# Substitutions in a minibinder against a bacterial flavin reductase-like protein

The target, a flavin reductase-like domain-containing protein: MNMVDHRFDIVDQATYRNGMSRLGTSVSVVTTLSGGKRFGFTASAVCSVSDTPATLLVCINRGSSSFPAFEGSRYFCVNTLMPGQEEISDVFGGRMPSSDRFAHGEWGDGLTGVPVLANASVSFECELTNAVDEATHRVLFGRVIDIRENEERATLLYCMRRYLRG

The starting 81-residue binder: MEFNATVTLNGKELEVEEIEPVEDDEFLVTVYDKEFDETLYLEIEQDGDEVTLLSGDSIFGFVNMEDITIEVDIEYLDELR

The site includes a target helix carrying Gln13 and Arg17, a stretch from Asn61 to Ser65, a patch from Gly93 to Arg101, and Tyr158 and Arg161 near the C-terminus. All structures and binding effects here are computed, not measured. Each design is built on and compared with the current lead, initially the starting binder.

## Design 1: L9N + F36L + M65I

Binder Leu9 has no stable contact, Phe36 rests on target Ala14 and Arg17, and Met65 on target Gly63. The set is predicted to be harmless, but brings no gain. Leu36 and Ile65 preserve the packing, which may explain the tolerance. Position 36 loses a backbone hydrogen bond to target Arg161, while binder Ser58 gains one to target Gly93.

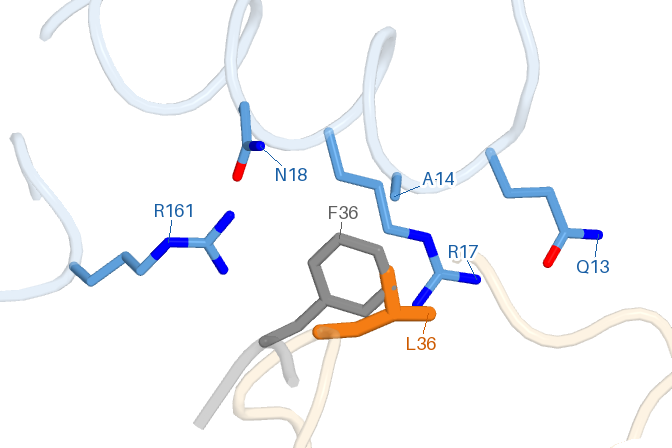
F36L near target Ala14, Arg17 and Arg161, with the old side chain gray, the new one orange and target residues blue. The close-ups each come from a single predicted structure, whose polar contacts are dashed; the discussion ignores those that don't recur across predictions.

## Design 2: F36L + S55F + D57E

Alongside Phe36, this changes binder Ser55, against target Ser65, and Asp57, which hydrogen-bonds to target Ser64 and Ser65 and pairs with Arg101. Computed binding goes down sharply. The contacts survive and don't explain why. Since F36L was tolerated earlier, the bulkier Phe55 or longer Glu57 is the likelier cause.

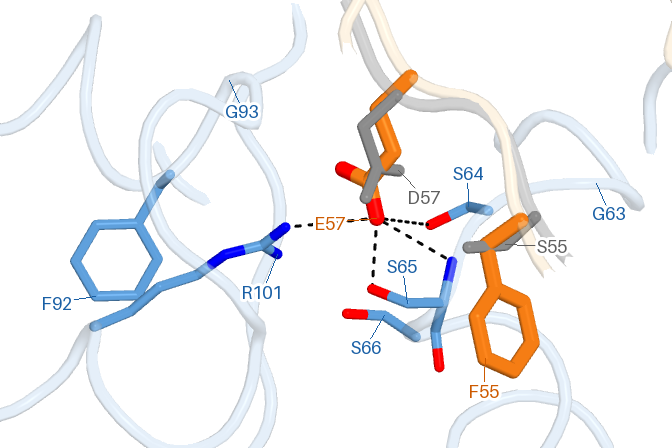
D57E and S55F near target Ser64, Ser65 and Arg101.

## Design 3: F36I + E38K + I59L

Phe36 changes again, with binder Glu38, salt-bridged to target Arg17, and Ile59, which grazes target Thr42. This is expected to hurt badly. Leu59 packs against target Thr42 and Tyr158, but binder positions 36, 38 and 62 all lose Arg17. Reversing a charge beside that arginine probably contributes.

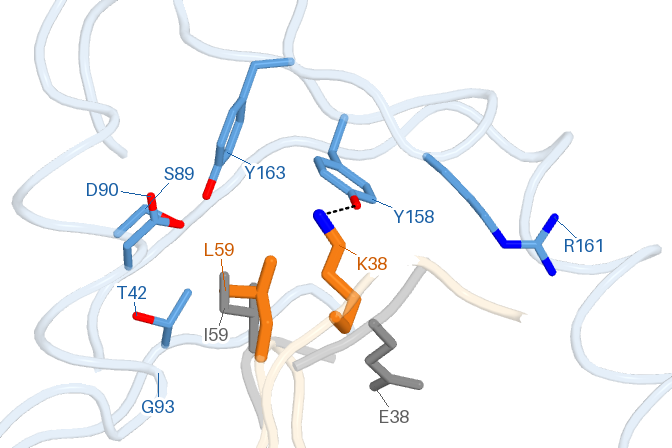
I59L and E38K near target Thr42, Tyr158 and Arg161.

## Design 4: L28Y + S55P + I59Y + G61A

Binder Leu28 and Ile59 make glancing contacts, Ser55 meets target Ser65, and Gly61 hydrogen-bonds through its backbone to target Asn61 and His137. The combination is predicted to be very harmful, and no reliable complex emerges. Proline may disrupt the strand, or alanine crowd the loop.

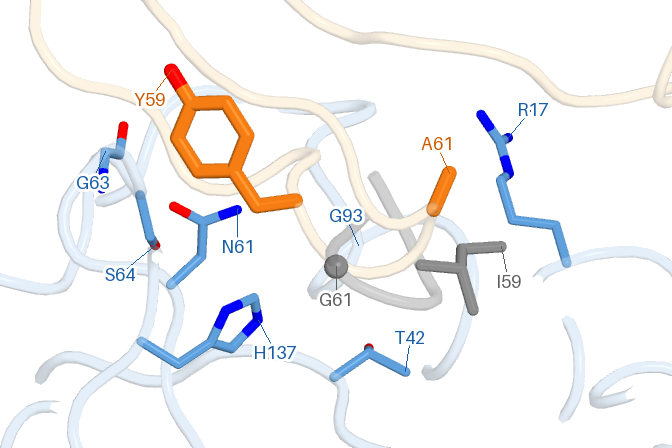
I59Y and G61A overlaid on the current lead's pose, near target Thr42, Asn61 and His137.

## Design 5: L28H + Y41D + D57T + F62Q

Besides Leu28 and the polar network of Asp57, this alters binder Tyr41, lying over target Gly93 to Arg95, and Phe62, against target Tyr16 and Arg17. Computed binding goes down steeply, with the binder's placement uncertain. Removing two rings and a salt bridge together may be too much.

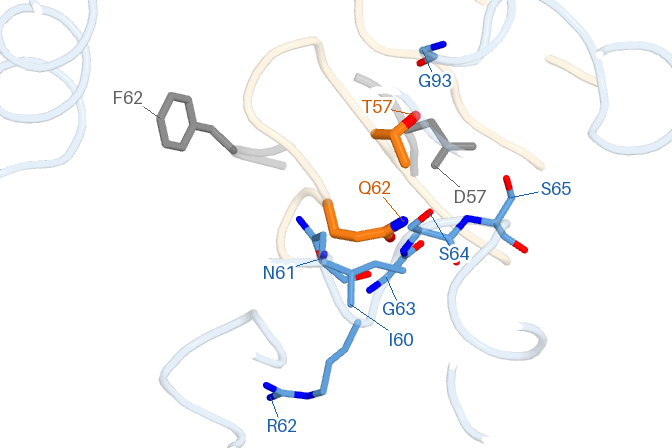
D57T and F62Q overlaid on the current lead's pose, near target Asn61, Ser64 and Ser65.

## Design 6: E20Q + E35Q + S58P + V63N

Binder Glu20, Glu35 and Ser58 only brush the target, while the Val63 backbone bonds to target Asn61. The changes are predicted to impair binding severely, leaving no trustworthy pose. One possibility is that Pro58 distorts the binding loop.

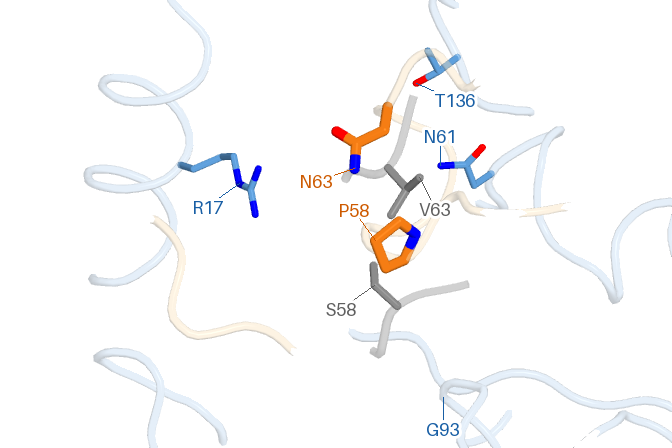
V63N and S58P overlaid on the current lead's pose, near target Asn61 and Gly93.

## Design 7: V22F + F36E + F60M

Binder Val22 touches target Pro97, Phe36 covers target Ala14 and Arg17, and Phe60 meets target Ser44 and Tyr158. This is expected to hurt. Phe22 keeps Pro97 and Met60 keeps only Tyr158. Glu36 trades its helix packing for a salt bridge to target Arg161, perhaps a poor exchange.

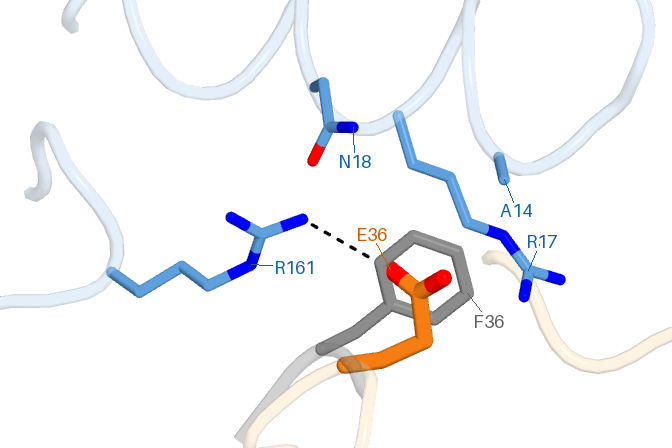
F36E near target Ala14, Arg17 and Arg161.

## Design 8: N10L + L28E + E38I

Binder Asn10 hydrogen-bonds to target Gln13, Leu28 skims target Gly94 and Arg95, and Glu38 pairs with target Arg17. A large drop in computed binding follows. Leu10 merely packs on Gln13, Ile38 loses contact, and binder Val22 leaves target Pro97. The missing salt bridge is again a suspect.

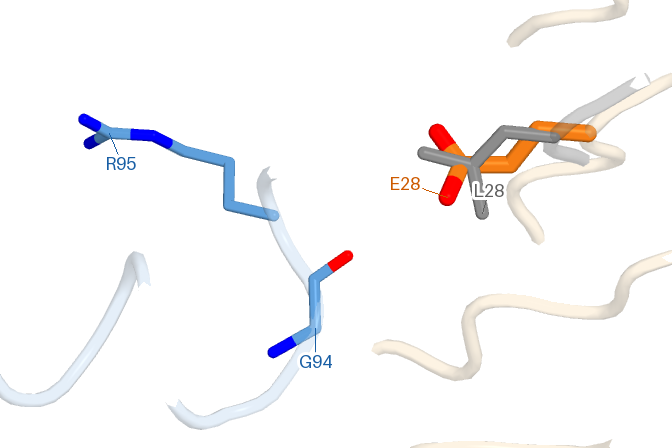
L28E near target Gly94 and Arg95.

## Design 9: N10D + F36V + E38I + F60L

The polar contacts of binder Asn10 and Glu38 are changed along with the rings of Phe36 and Phe60. The result is predicted to be strongly harmful. Asp10 and Ile38 hold nothing steadily, Val36 loses target Ala14, and Leu60 loses target Ser44. These losses plausibly add up.

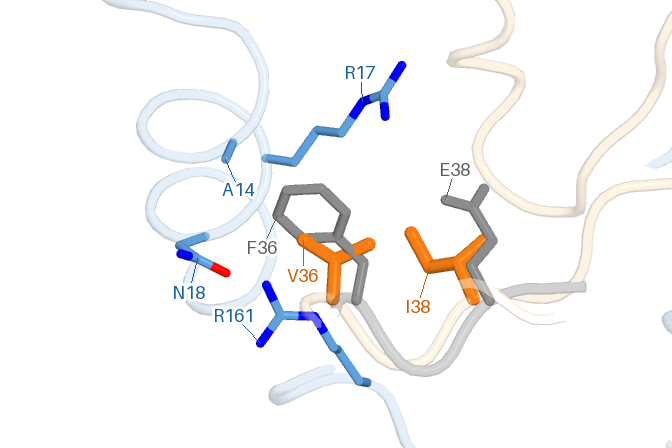
F36V and E38I near target Ala14, Arg17 and Arg161.

## Design 10: E20L + E38F + F60P

Binder Glu20 grazes target Arg95, Glu38 pairs with target Arg17, and Phe60 sits against target Ser44 and Tyr158. Computed binding goes down a long way. Phe38 and Pro60 scarcely reach those partners. Every replacement of Glu38 has accompanied a large loss, suggesting its charge matters, though it never changes alone.

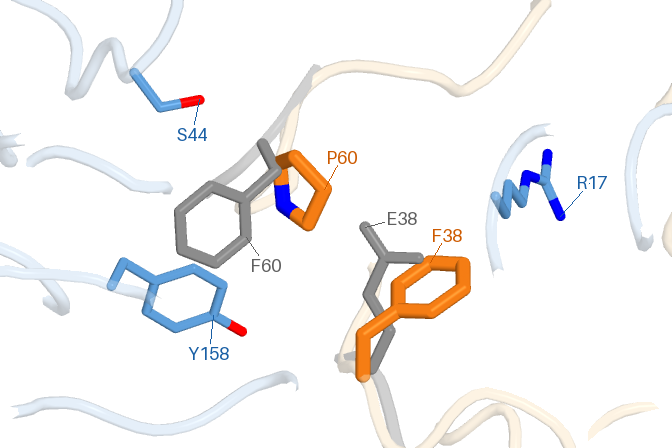
F60P and E38F near target Arg17, Ser44 and Tyr158.

## Design 11: L9Y + G56V + M65I

Binder Leu9 has no steady partner, Gly56 shares a backbone hydrogen bond with target Gly63, and Met65 packs on that glycine. These substitutions are predicted to improve binding, and all three carry forward into the current lead.

Tyr9 hydrogen-bonds to target Gln13 and Arg17, helped presumably by its reach and hydroxyl. Val56 keeps the backbone bond and may steady its strand, as β-branched residues often do. Binder Ser58 also bonds to target Gly93. That bond and M65I both appeared in Design 1 without benefit, which points toward Tyr9 or Val56.

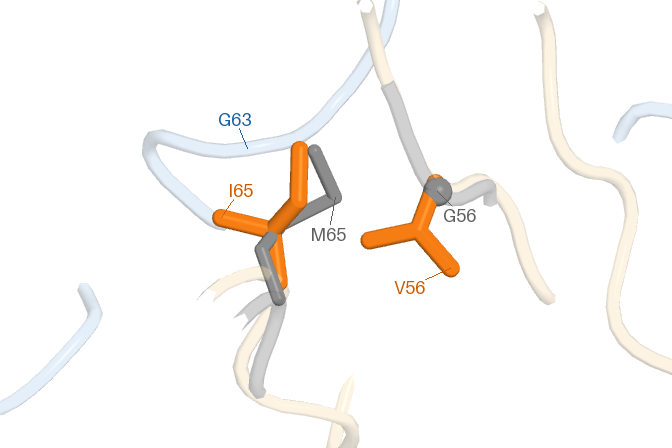
G56V and M65I beside target Gly63.

## Design 12: N10A + D37E + F62L

Binder Asn10 bonds to target Gln13, Asp37 brushes target Arg161, and Phe62 packs on target Tyr16 and Arg17. Computed binding is about level, so the current lead stays. Glu37 now leans on Arg161, possibly offsetting the faint contacts of Ala10 and Leu62 and the loss of Tyr9's bond to Arg17.

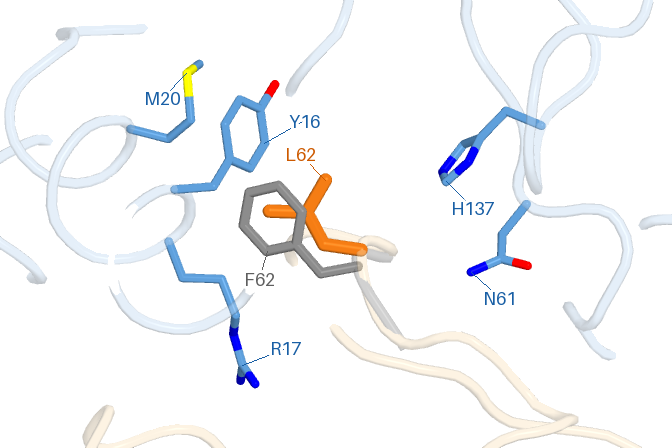
F62L near target Tyr16, Arg17 and Met20.

## Design 13: N10Q + F36N + F62W

Binder Asn10, Phe36 and Phe62 all face the target helix carrying Gln13 and Arg17. The trio is predicted to be harmless but no better, and is not kept. Gln10 retains the hydrogen bond, Asn36 still packs on Arg17, and Trp62 covers Arg17 and target Met20. Neither position 36 nor 62 seems to require phenylalanine.

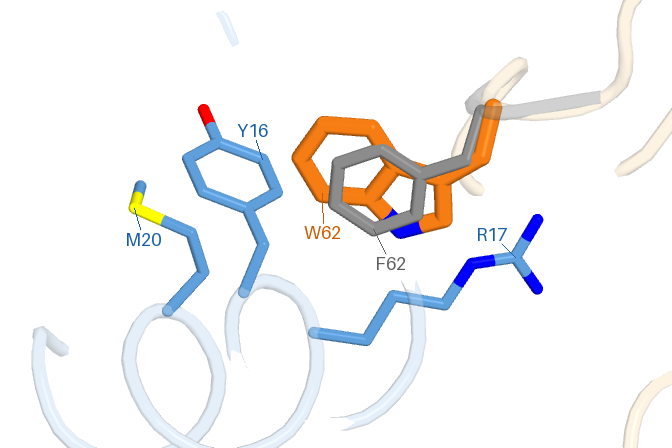
F62W near target Tyr16, Arg17 and Met20.

## Design 14: F36W + Y41E + I59N + F60T

Binder Phe36 rests on the target helix, Tyr41 on target Gly93 to Arg95, Ile59 on target Asp90, and Phe60 on target Tyr158. This is expected to hurt greatly, and the binder finds no dependable position. Three smaller, polar side chains probably strip away too much packing.

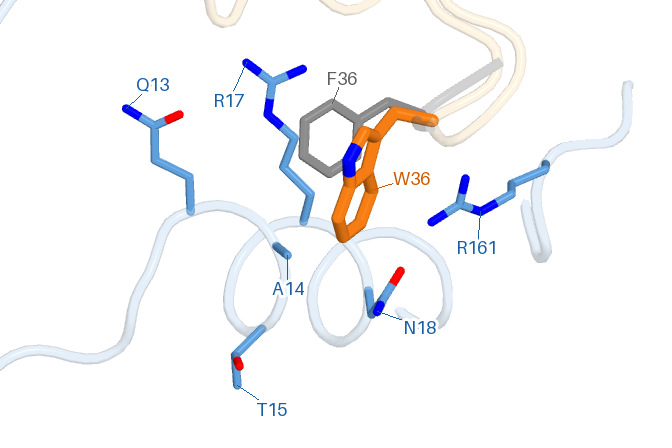
F36W overlaid on the current lead's pose, near target Ala14, Arg17 and Arg161.

## Design 15: N10V + F36W + D57N

Binder Asn10 and Phe36 contact the target helix, while Asp57 links target Ser64, Ser65 and Arg101. The design is predicted to impair binding. Trp36 broadens its packing and Val10 loses the hydrogen bond. Asn57 keeps both serines but, being neutral, gives up the salt bridge. Together with Design 2, this suggests position 57 needs both charge and short length.

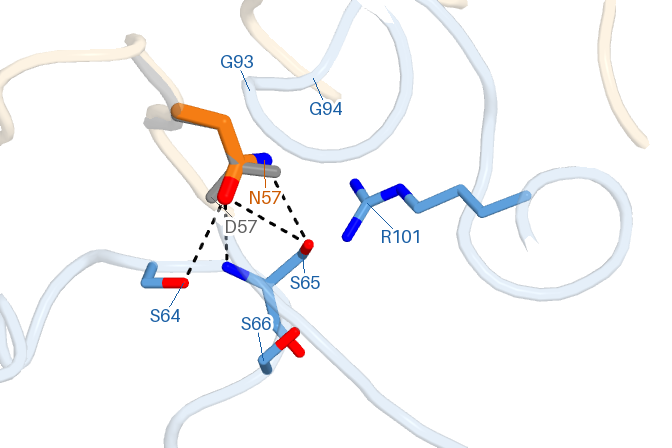
D57N near target Ser64, Ser65 and Arg101.

## Design 16: D37E + F60M + F62L + D67E

Binder Asp37 and Asp67 graze target Arg161 and Gln13 respectively, Phe60 packs on target Tyr158, and Phe62 on target Tyr16 and Arg17. Computed binding goes up, and all four join the current lead.

Met60 retains Tyr158, while the other new side chains touch little. The gains lie elsewhere: binder Asp33 pairs with target Arg17 as Tyr9 releases it, Phe36 reaches target Asn18, and Ile59 meets Tyr158. Slimmer loop residues may let the binder settle differently. No single substitution earns the credit, since D37E and F62L appeared in a neutral design and F60M in a poorer one.

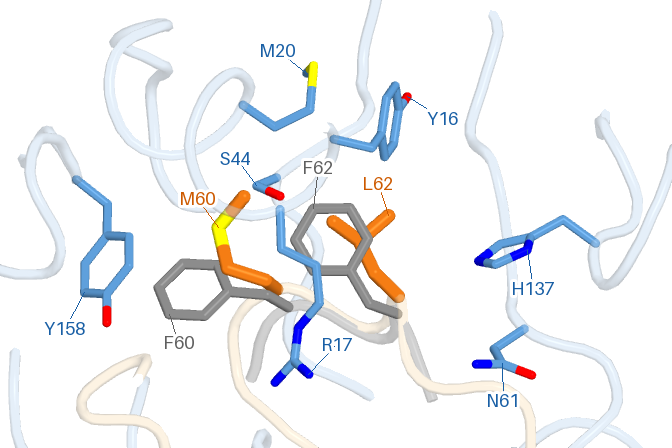
F62L and F60M near target Tyr16, Met20 and Tyr158.

## Design 17: N10D + Y41F + L62Y

Binder Asn10 and Leu62 now touch only lightly, while Tyr41 covers target Gly93 to Arg95. Computed binding hardly moves, and the current lead stands. Phe41 preserves the packing, so the hydroxyl looks dispensable. Tyr62 gains target Arg17, but binder Asp33 loses its salt bridge there, and these may cancel.

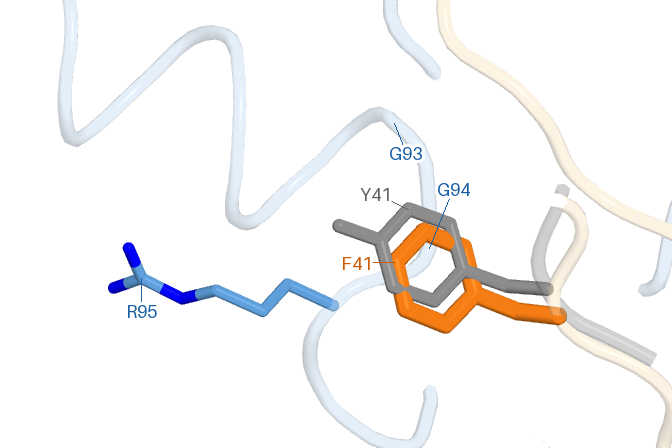
Y41F against target Gly93, Gly94 and Arg95.

## Design 18: L62K + I65K + E67D

Binder Leu62 skims target Tyr16 and Met20, Ile65 packs on target Gly63, and Glu67 has no lasting contact. This is expected to hurt. Lys65 keeps Gly63, but Lys62 leaves Tyr16 and Met20, and binder Ile59 loses target Tyr158. Added positive charge may suit this arginine-rich site poorly.

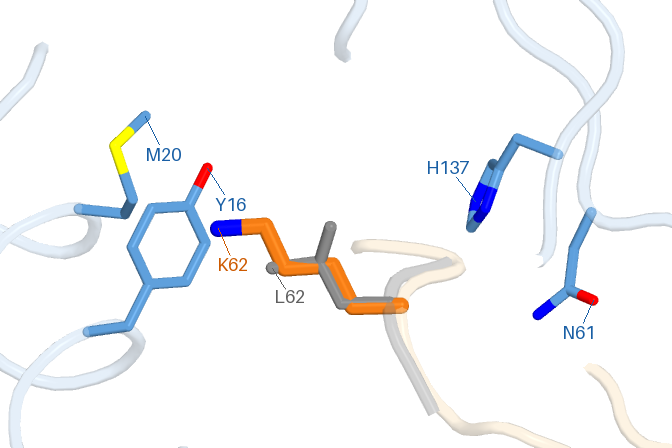
L62K near target Tyr16, Met20, Asn61 and His137.

## The best design and what the target wants

Design 16 is best overall, with a confidently modelled interface and better predicted binding than the start. It carries L9Y + D37E + G56V + F60M + F62L + M65I + D67E.

Its sequence: MEFNATVTYNGKELEVEEIEPVEDDEFLVTVYDKEFEETLYLEIEQDGDEVTLLSVDSIMGLVNIEEITIEVDIEYLDELR

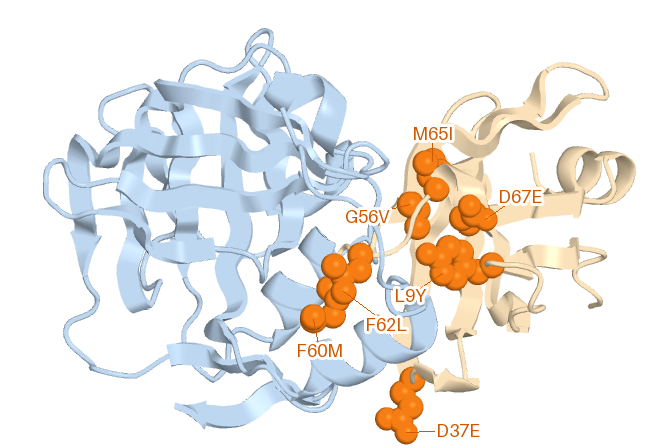
The final complex, with the target pale blue, the binder pale orange and side chains that differ from the start as orange spheres.

Substitutions always came in groups, so individual preferences are inferences. The predictions favor acidic binder residues facing target arginines: Glu38 and Asp33 at Arg17, and the short Asp57 at Arg101 and the serines. They also favor Tyr9 reaching target Gln13, an aromatic ring at binder position 41 over target Gly93 to Arg95, and nonpolar Ile59 and Met60 against target Tyr158.

Binder positions 56, 58, 61 and 63 supply backbone hydrogen bonds, so their geometry is worth preserving, with valine suiting 56. Positions 10, 36 and 62 are more forgiving, although Phe36 offers broad packing. The predictions argue against replacing Glu38 or Asp57, putting an acid at 41, or adding lysines or prolines in and around the binding loop.